Biochemist: The target is a TonB C-terminal domain-containing protein from Phyllobacteriaceae: MKRLLLGLAFLTAAMLPAHAAETDAEFAQRLHQHLMTVRADERVIAVARDASPSNVTVEFRLDPEGKVGKPKIVHSILSQDAQKAILAALGDLPPILLNGYVAEATYQLPLRLEYTEPVPPAAPAQ

The starting minibinder is: NNEEIYEEFLEFVADRDYFFKIIKKGKITYLIVYDEDGKPYKFRFEGPGKEAIYELYRKAYEKLKAEQ

All structures and outcomes here are predictions rather than measurements, so real binding may differ.

What happens in the first trial, with binder Glu11 to Ser and Ala14 to Lys?

Structural biologist: Predicted binding is greatly reduced. In the binder's first helix, Ala14 rests against target Asn55 and Pro110, while Glu11 grazes Asn55. The variant has no reliable placement, perhaps because lysine is repelled by nearby target Arg112. The starting design remains our template, the design that receives the next substitutions.

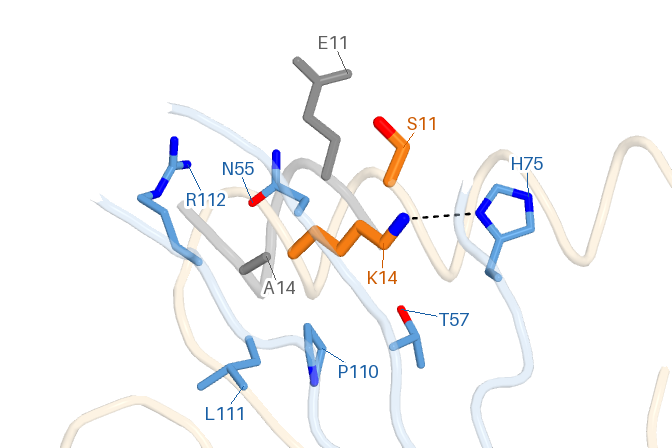
Ala14 to Lys and Glu11 to Ser near target Asn55 and Pro110, with old side chains gray, new ones orange and target residues blue. Dashes in these pictures mark polar contacts in a single prediction; the text follows the consensus of the predictions, so the two can differ.

Biochemist: And binder Glu8 to Ala with Phe19 to Trp?

Structural biologist: Predicted binding is essentially unchanged, so the template stays. On the binder's first strand, Trp19 keeps phenylalanine's contacts with target Ala28, Leu31, His32, Tyr107 and Leu109 and adds Leu35, but hydrogen bonds elsewhere disappear. Position 8 makes no lasting contact either way.

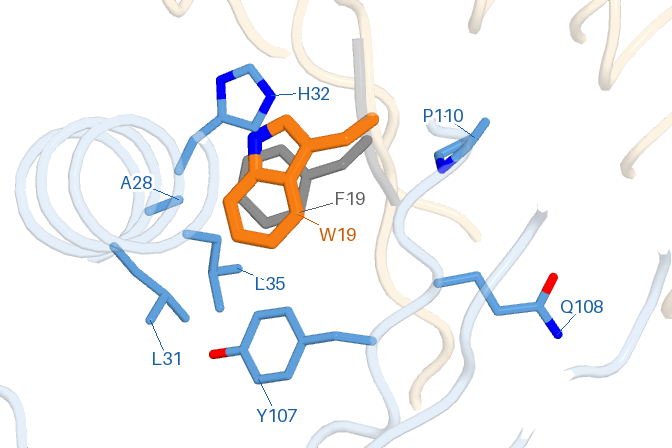
Phe19 to Trp among target Ala28, His32 and Tyr107.

Biochemist: What about Leu10 to Val, Ala14 to Glu and Asp17 to Lys?

Structural biologist: The calculation strongly disfavors them and finds no dependable complex. In the template, Leu10 lies against target Thr57 and His75, and loop residue Asp17 forms a salt bridge with target Arg39. Reversing that charge plausibly hurts, though its effect isn't isolated.

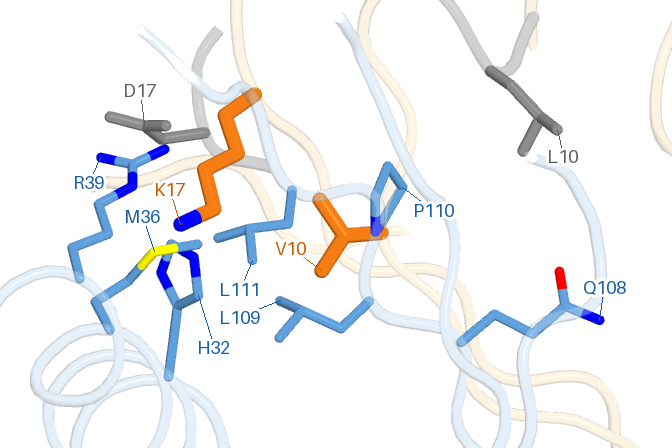
Leu10 to Val and Asp17 to Lys, overlaid on the template's pose, with target Arg39 and Pro110.

Biochemist: Glu11 to Val, Val13 to Ile and Asp17 to Ser?

Structural biologist: The predicted effect is strongly negative, and the binder's position becomes uncertain. Serine cannot supply the charge that pairs with target Arg39, but altering Val13, which touches target Pro110, or Glu11 could also matter.

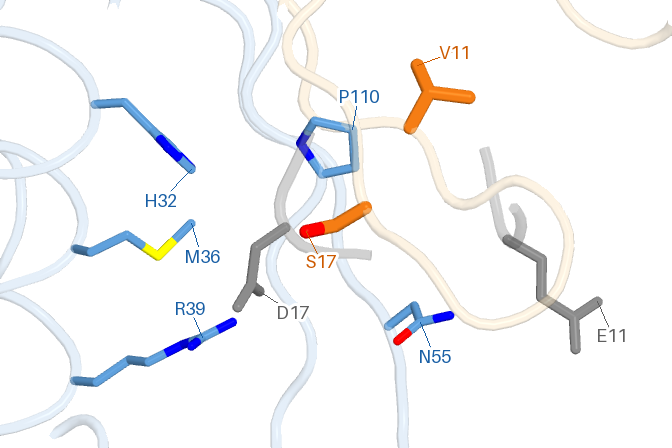
Asp17 to Ser and Glu11 to Val, overlaid on the template's pose, with target Arg39 and Asn55.

Biochemist: How do Leu10 to Ile and Lys21 to Arg fare?

Structural biologist: The predicted effect is about neutral, and neither is kept. Residue 10 trades target Thr57 and His75 for Pro110. Arg21 still meets target Ala105 and Tyr107 but lacks lysine's salt bridge to Asp24 and hydrogen bond to Tyr101.

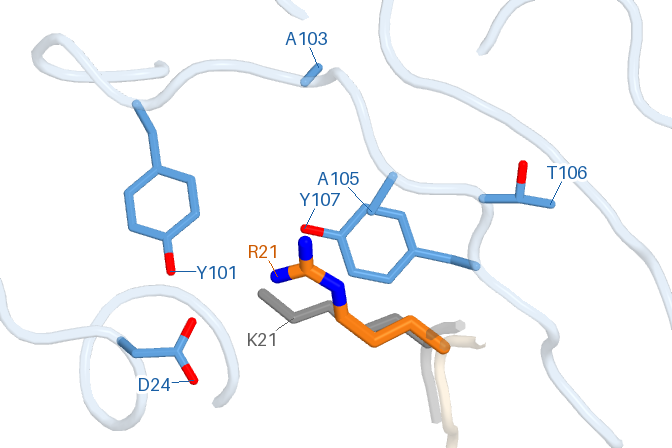
Lys21 to Arg near target Asp24, Tyr101 and Tyr107.

Biochemist: And Phe20 to Tyr with Ile22 to Thr?

Structural biologist: Predicted binding is greatly improved, making this the template. Both positions keep their backbone hydrogen bonds, to target Gln108 and Thr106 respectively, pairing strand with strand. Binder Glu11 and Asp15 gain hydrogen bonds to target Asn55, while those to target His32 and Tyr101 are lost. The new hydroxyls have no evident target partner, so the cause is unclear.

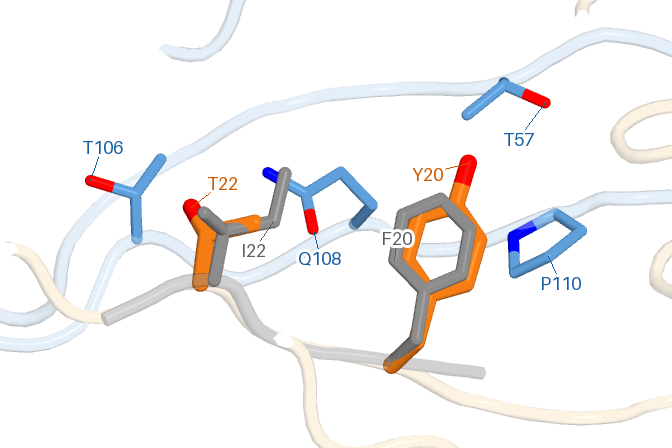
Phe20 to Tyr and Ile22 to Thr beside target Gln108 and Thr106.

Biochemist: What of Asp17 to Phe with Phe19 to His?

Structural biologist: That pair is heavily disfavored by the calculation, with no trustworthy placement. It removes the charge facing target Arg39 and puts a more polar ring where Phe19 meets target Leu31, Leu35 and Leu109. Either could be costly.

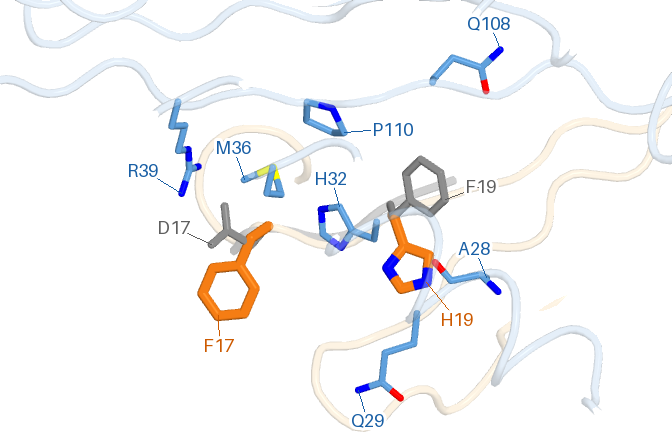
Asp17 to Phe and Phe19 to His, overlaid on the template's pose, with target His32 and Arg39.

Biochemist: Lys21 to Arg, Ile23 to Leu and Lys25 to Gln?

Structural biologist: Predicted binding is sharply reduced. Arg21 retains target Asp24 and Tyr107 but loses Ala105, which binder residue 23 still touches. Residue 25 loses a faint contact with target Glu104. These small shifts don't explain so large a drop.

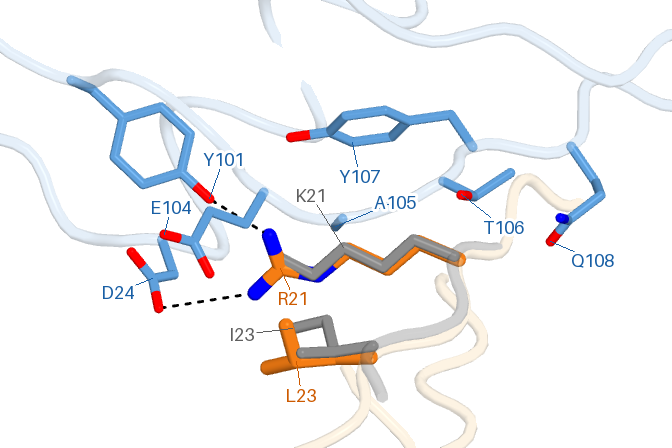
Lys21 to Arg and Ile23 to Leu near target Asp24, Ala105 and Tyr107.

Biochemist: What about Leu10 to Val with Phe19 to Val?

Structural biologist: The predicted effect is strongly negative, and no convincing complex forms. Valine is probably too short to fill the hydrophobic site between the target's helix and strand as Phe19 does, although shortening Leu10 may contribute.

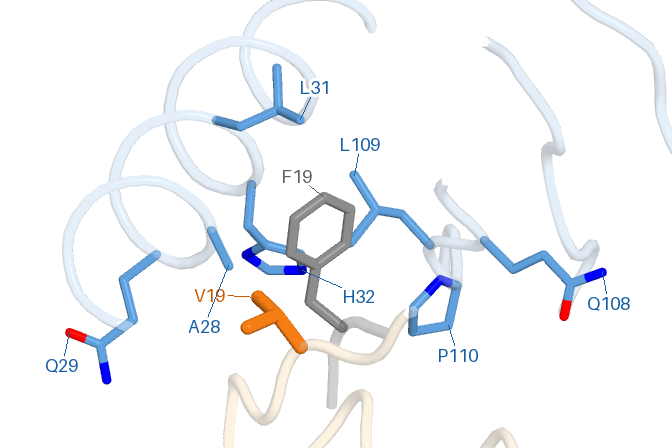
Phe19 to Val with target Leu31, His32 and Leu109.

Biochemist: And Glu7 to Phe, Lys27 to Asn and Gly38 to Ala?

Structural biologist: The calculation favors them, and all three enter the template. Phe7 lies against target His75, as glutamate does. Ala38 nestles against target Gln29, whereas glycine only skims target Ala25. Residue 27 has no steady contact. Added nonpolar packing may help, but no substitution earns credit alone.

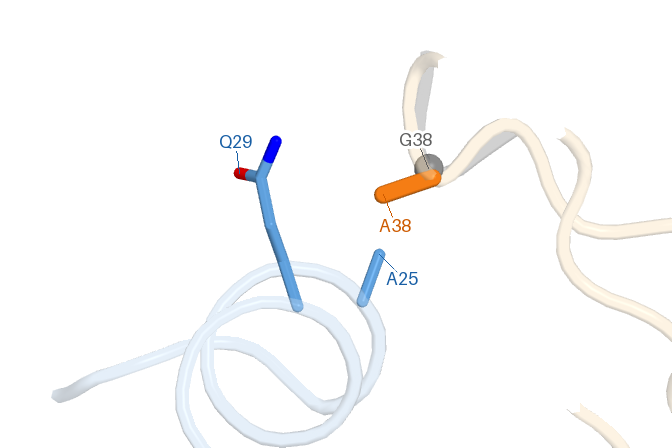
Gly38 to Ala near target Ala25 and Gln29.

Biochemist: What does Phe19 to Trp do alone on this template?

Structural biologist: Predicted binding is greatly reduced. Trp19 keeps target Ala28, Leu31, His32 and Tyr107 but loses Leu35, Gln108 and Leu109, and binder Asp15 loses its hydrogen bond to target Asn55. Given the earlier neutral trial, this bulky ring's fit seems to depend on the surrounding binder.

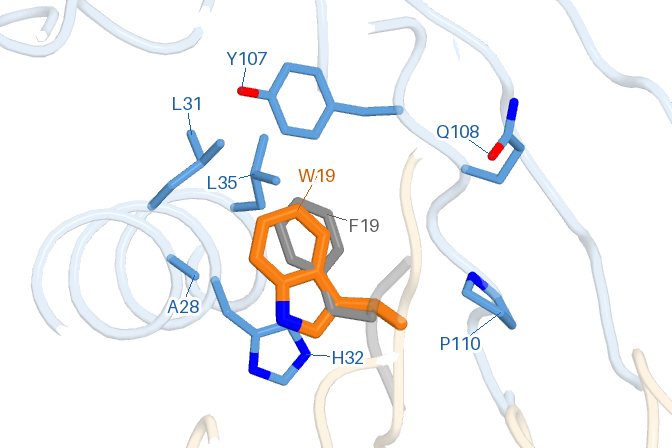
Phe19 to Trp among target Leu31, Leu35 and Tyr107.

Biochemist: Val13 to Leu with Phe19 to Tyr?

Structural biologist: The predicted effect is positive, and both are carried forward. Tyr19 gives up some packing but stays against target Ala28, His32, Tyr107 and Leu109, adding a hydrogen bond to Ala28's backbone. Leu13 keeps the contact with target Pro110. The hydroxyl or the longer leucine could be responsible.

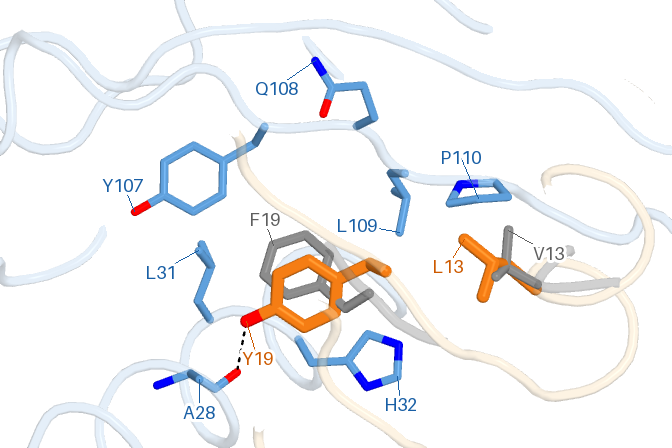
Phe19 to Tyr and Val13 to Leu with target Ala28, His32 and Pro110.

Biochemist: How about Phe7 to Trp, Ile23 to Leu and Tyr34 to Glu?

Structural biologist: They are strongly disfavored by the calculation, which cannot place the binder reliably. The original residues rest on target His75, on Glu104 and Ala105, and on Ala28, respectively. Glutamate seems a poor partner for alanine's methyl group, but all three contacts are at risk.

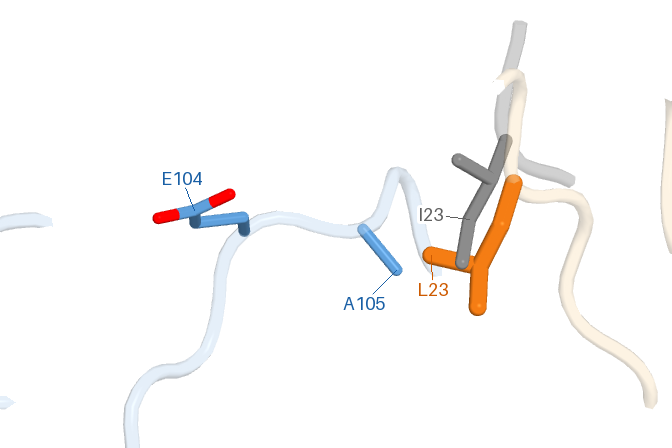
Ile23 to Leu near target Glu104 and Ala105.

Biochemist: And Tyr20 to Ile?

Structural biologist: Predicted binding is improved, so Ile20 joins the template. Backbone pairing and packing with target Gln108 persist, and binder Tyr57 gains a hydrogen bond to that glutamine. Isoleucine's branched side chain suits strands and may leave Tyr57 more room.

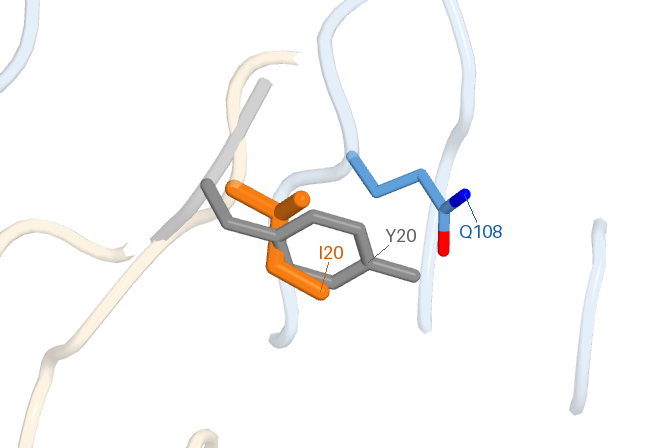
Tyr20 to Ile beside target Gln108.

Biochemist: Ala14 to Glu with Glu36 to Gln?

Structural biologist: The predicted effect is negative. Glu14 forms hydrogen bonds with target Asn55, Thr57 and His75, while binder Glu11 loses its hold on Asn55. Residue 36 still only brushes target His32. Burying a carboxylate may cost more than the new bonds return.

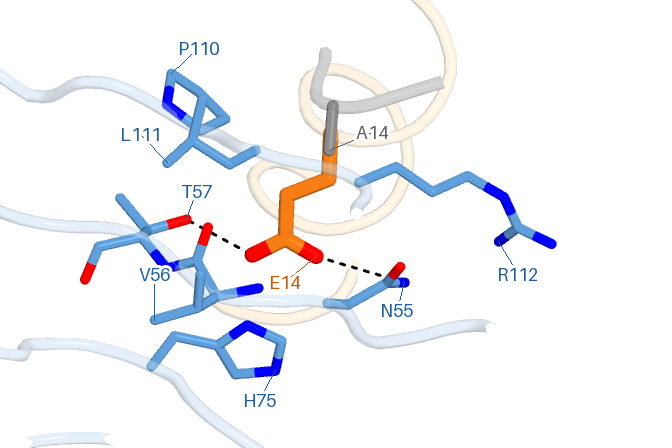
Ala14 to Glu among target Asn55, Thr57 and His75.

Biochemist: What about Asp37 to Ile?

Structural biologist: Predicted binding is about unchanged, and the template stands. This loop aspartate scarcely reaches target Gln29, and isoleucine makes no lasting contact, so little seems at stake.

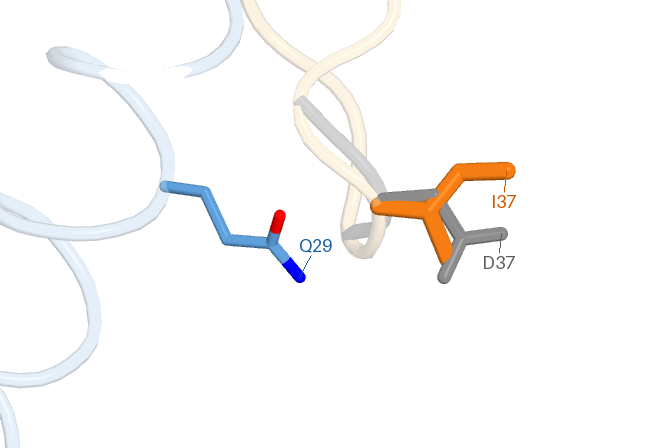
Asp37 to Ile near target Gln29.

Biochemist: Glu11 to His with Asp37 to Tyr?

Structural biologist: The calculation is roughly indifferent, so neither is adopted. His11 reproduces glutamate's hydrogen bonds to target Asn55 and His75, suggesting that a negative charge isn't needed there. Tyr37 finds no steady partner.

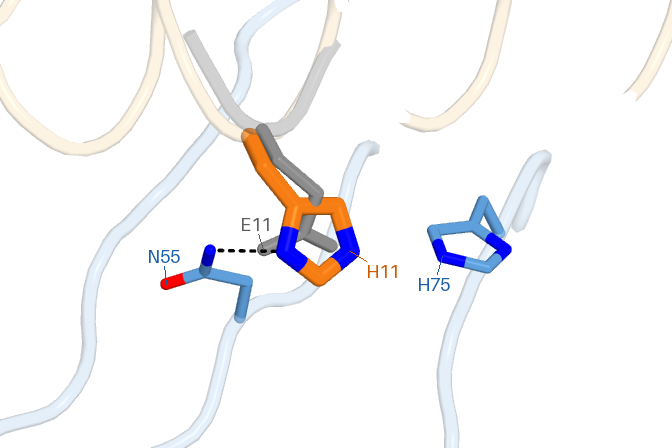
Glu11 to His beside target Asn55 and His75.

Biochemist: And Tyr18 to Leu with Glu36 to Lys?

Structural biologist: Predicted binding is greatly reduced. Both loop positions have only marginal target contact, before and after. Elsewhere, binder Asp17, Tyr19 and Ala38 lose contacts with target His32, Tyr107 and Ala28, respectively, although bonds to target Asp24 appear. The loops may help position their neighbors.

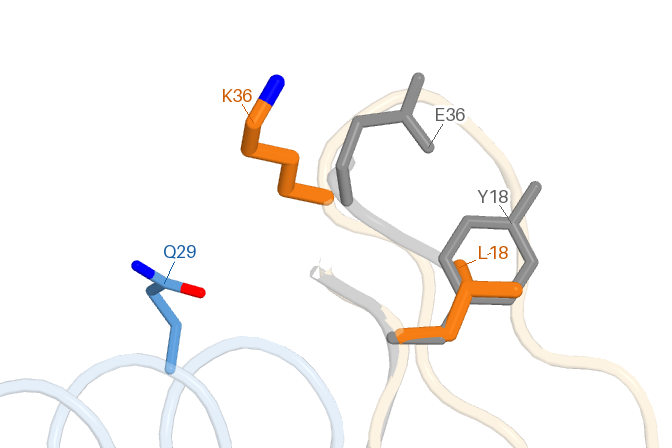
Glu36 to Lys and Tyr18 to Leu, with the template overlaid on the new pose and target Gln29 drawn.

Biochemist: Which design comes out best overall?

Structural biologist: The template that gains Ile20, whose predicted binding is greatly improved over the start. It also carries Phe7, Leu13, Tyr19, Thr22, Asn27 and Ala38: NNEEIYFEFLEFLADRDYYIKTIKKGNITYLIVYDEDAKPYKFRFEGPGKEAIYELYRKAYEKLKAEQ

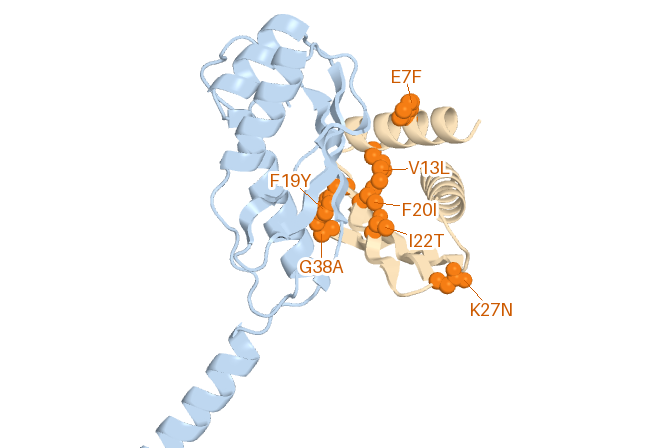
The final complex, target pale blue and binder pale orange, with side chains that differ from the start as orange spheres.

Biochemist: So what does this target want from a binder?

Structural biologist: The predictions favor a strand whose positions 20 and 22 pair with the backbone of target Gln108 and Thr106, here using isoleucine and threonine. Binder position 19 suits phenylalanine or tyrosine, set among target Ala28, His32, Tyr107 and Leu109. Aspartates at binder positions 15 and 17 complement target Arg112 and Arg39.

Along the binder's helix, the favored pattern is nonpolar side chains at 7, 10 and 13 covering target His75, Thr57 and Pro110, a hydrogen-bonding residue at 11, and a small alanine at 14. Position 37 is tolerant.

The predictions argue against tryptophan at 19 in the later template. With less certainty, since the substitutions come in groups, they also disfavor valine or histidine there, long charged residues at 14, valine at 10, leucine at 23, losing Asp17, and pairing Leu18 with Lys36.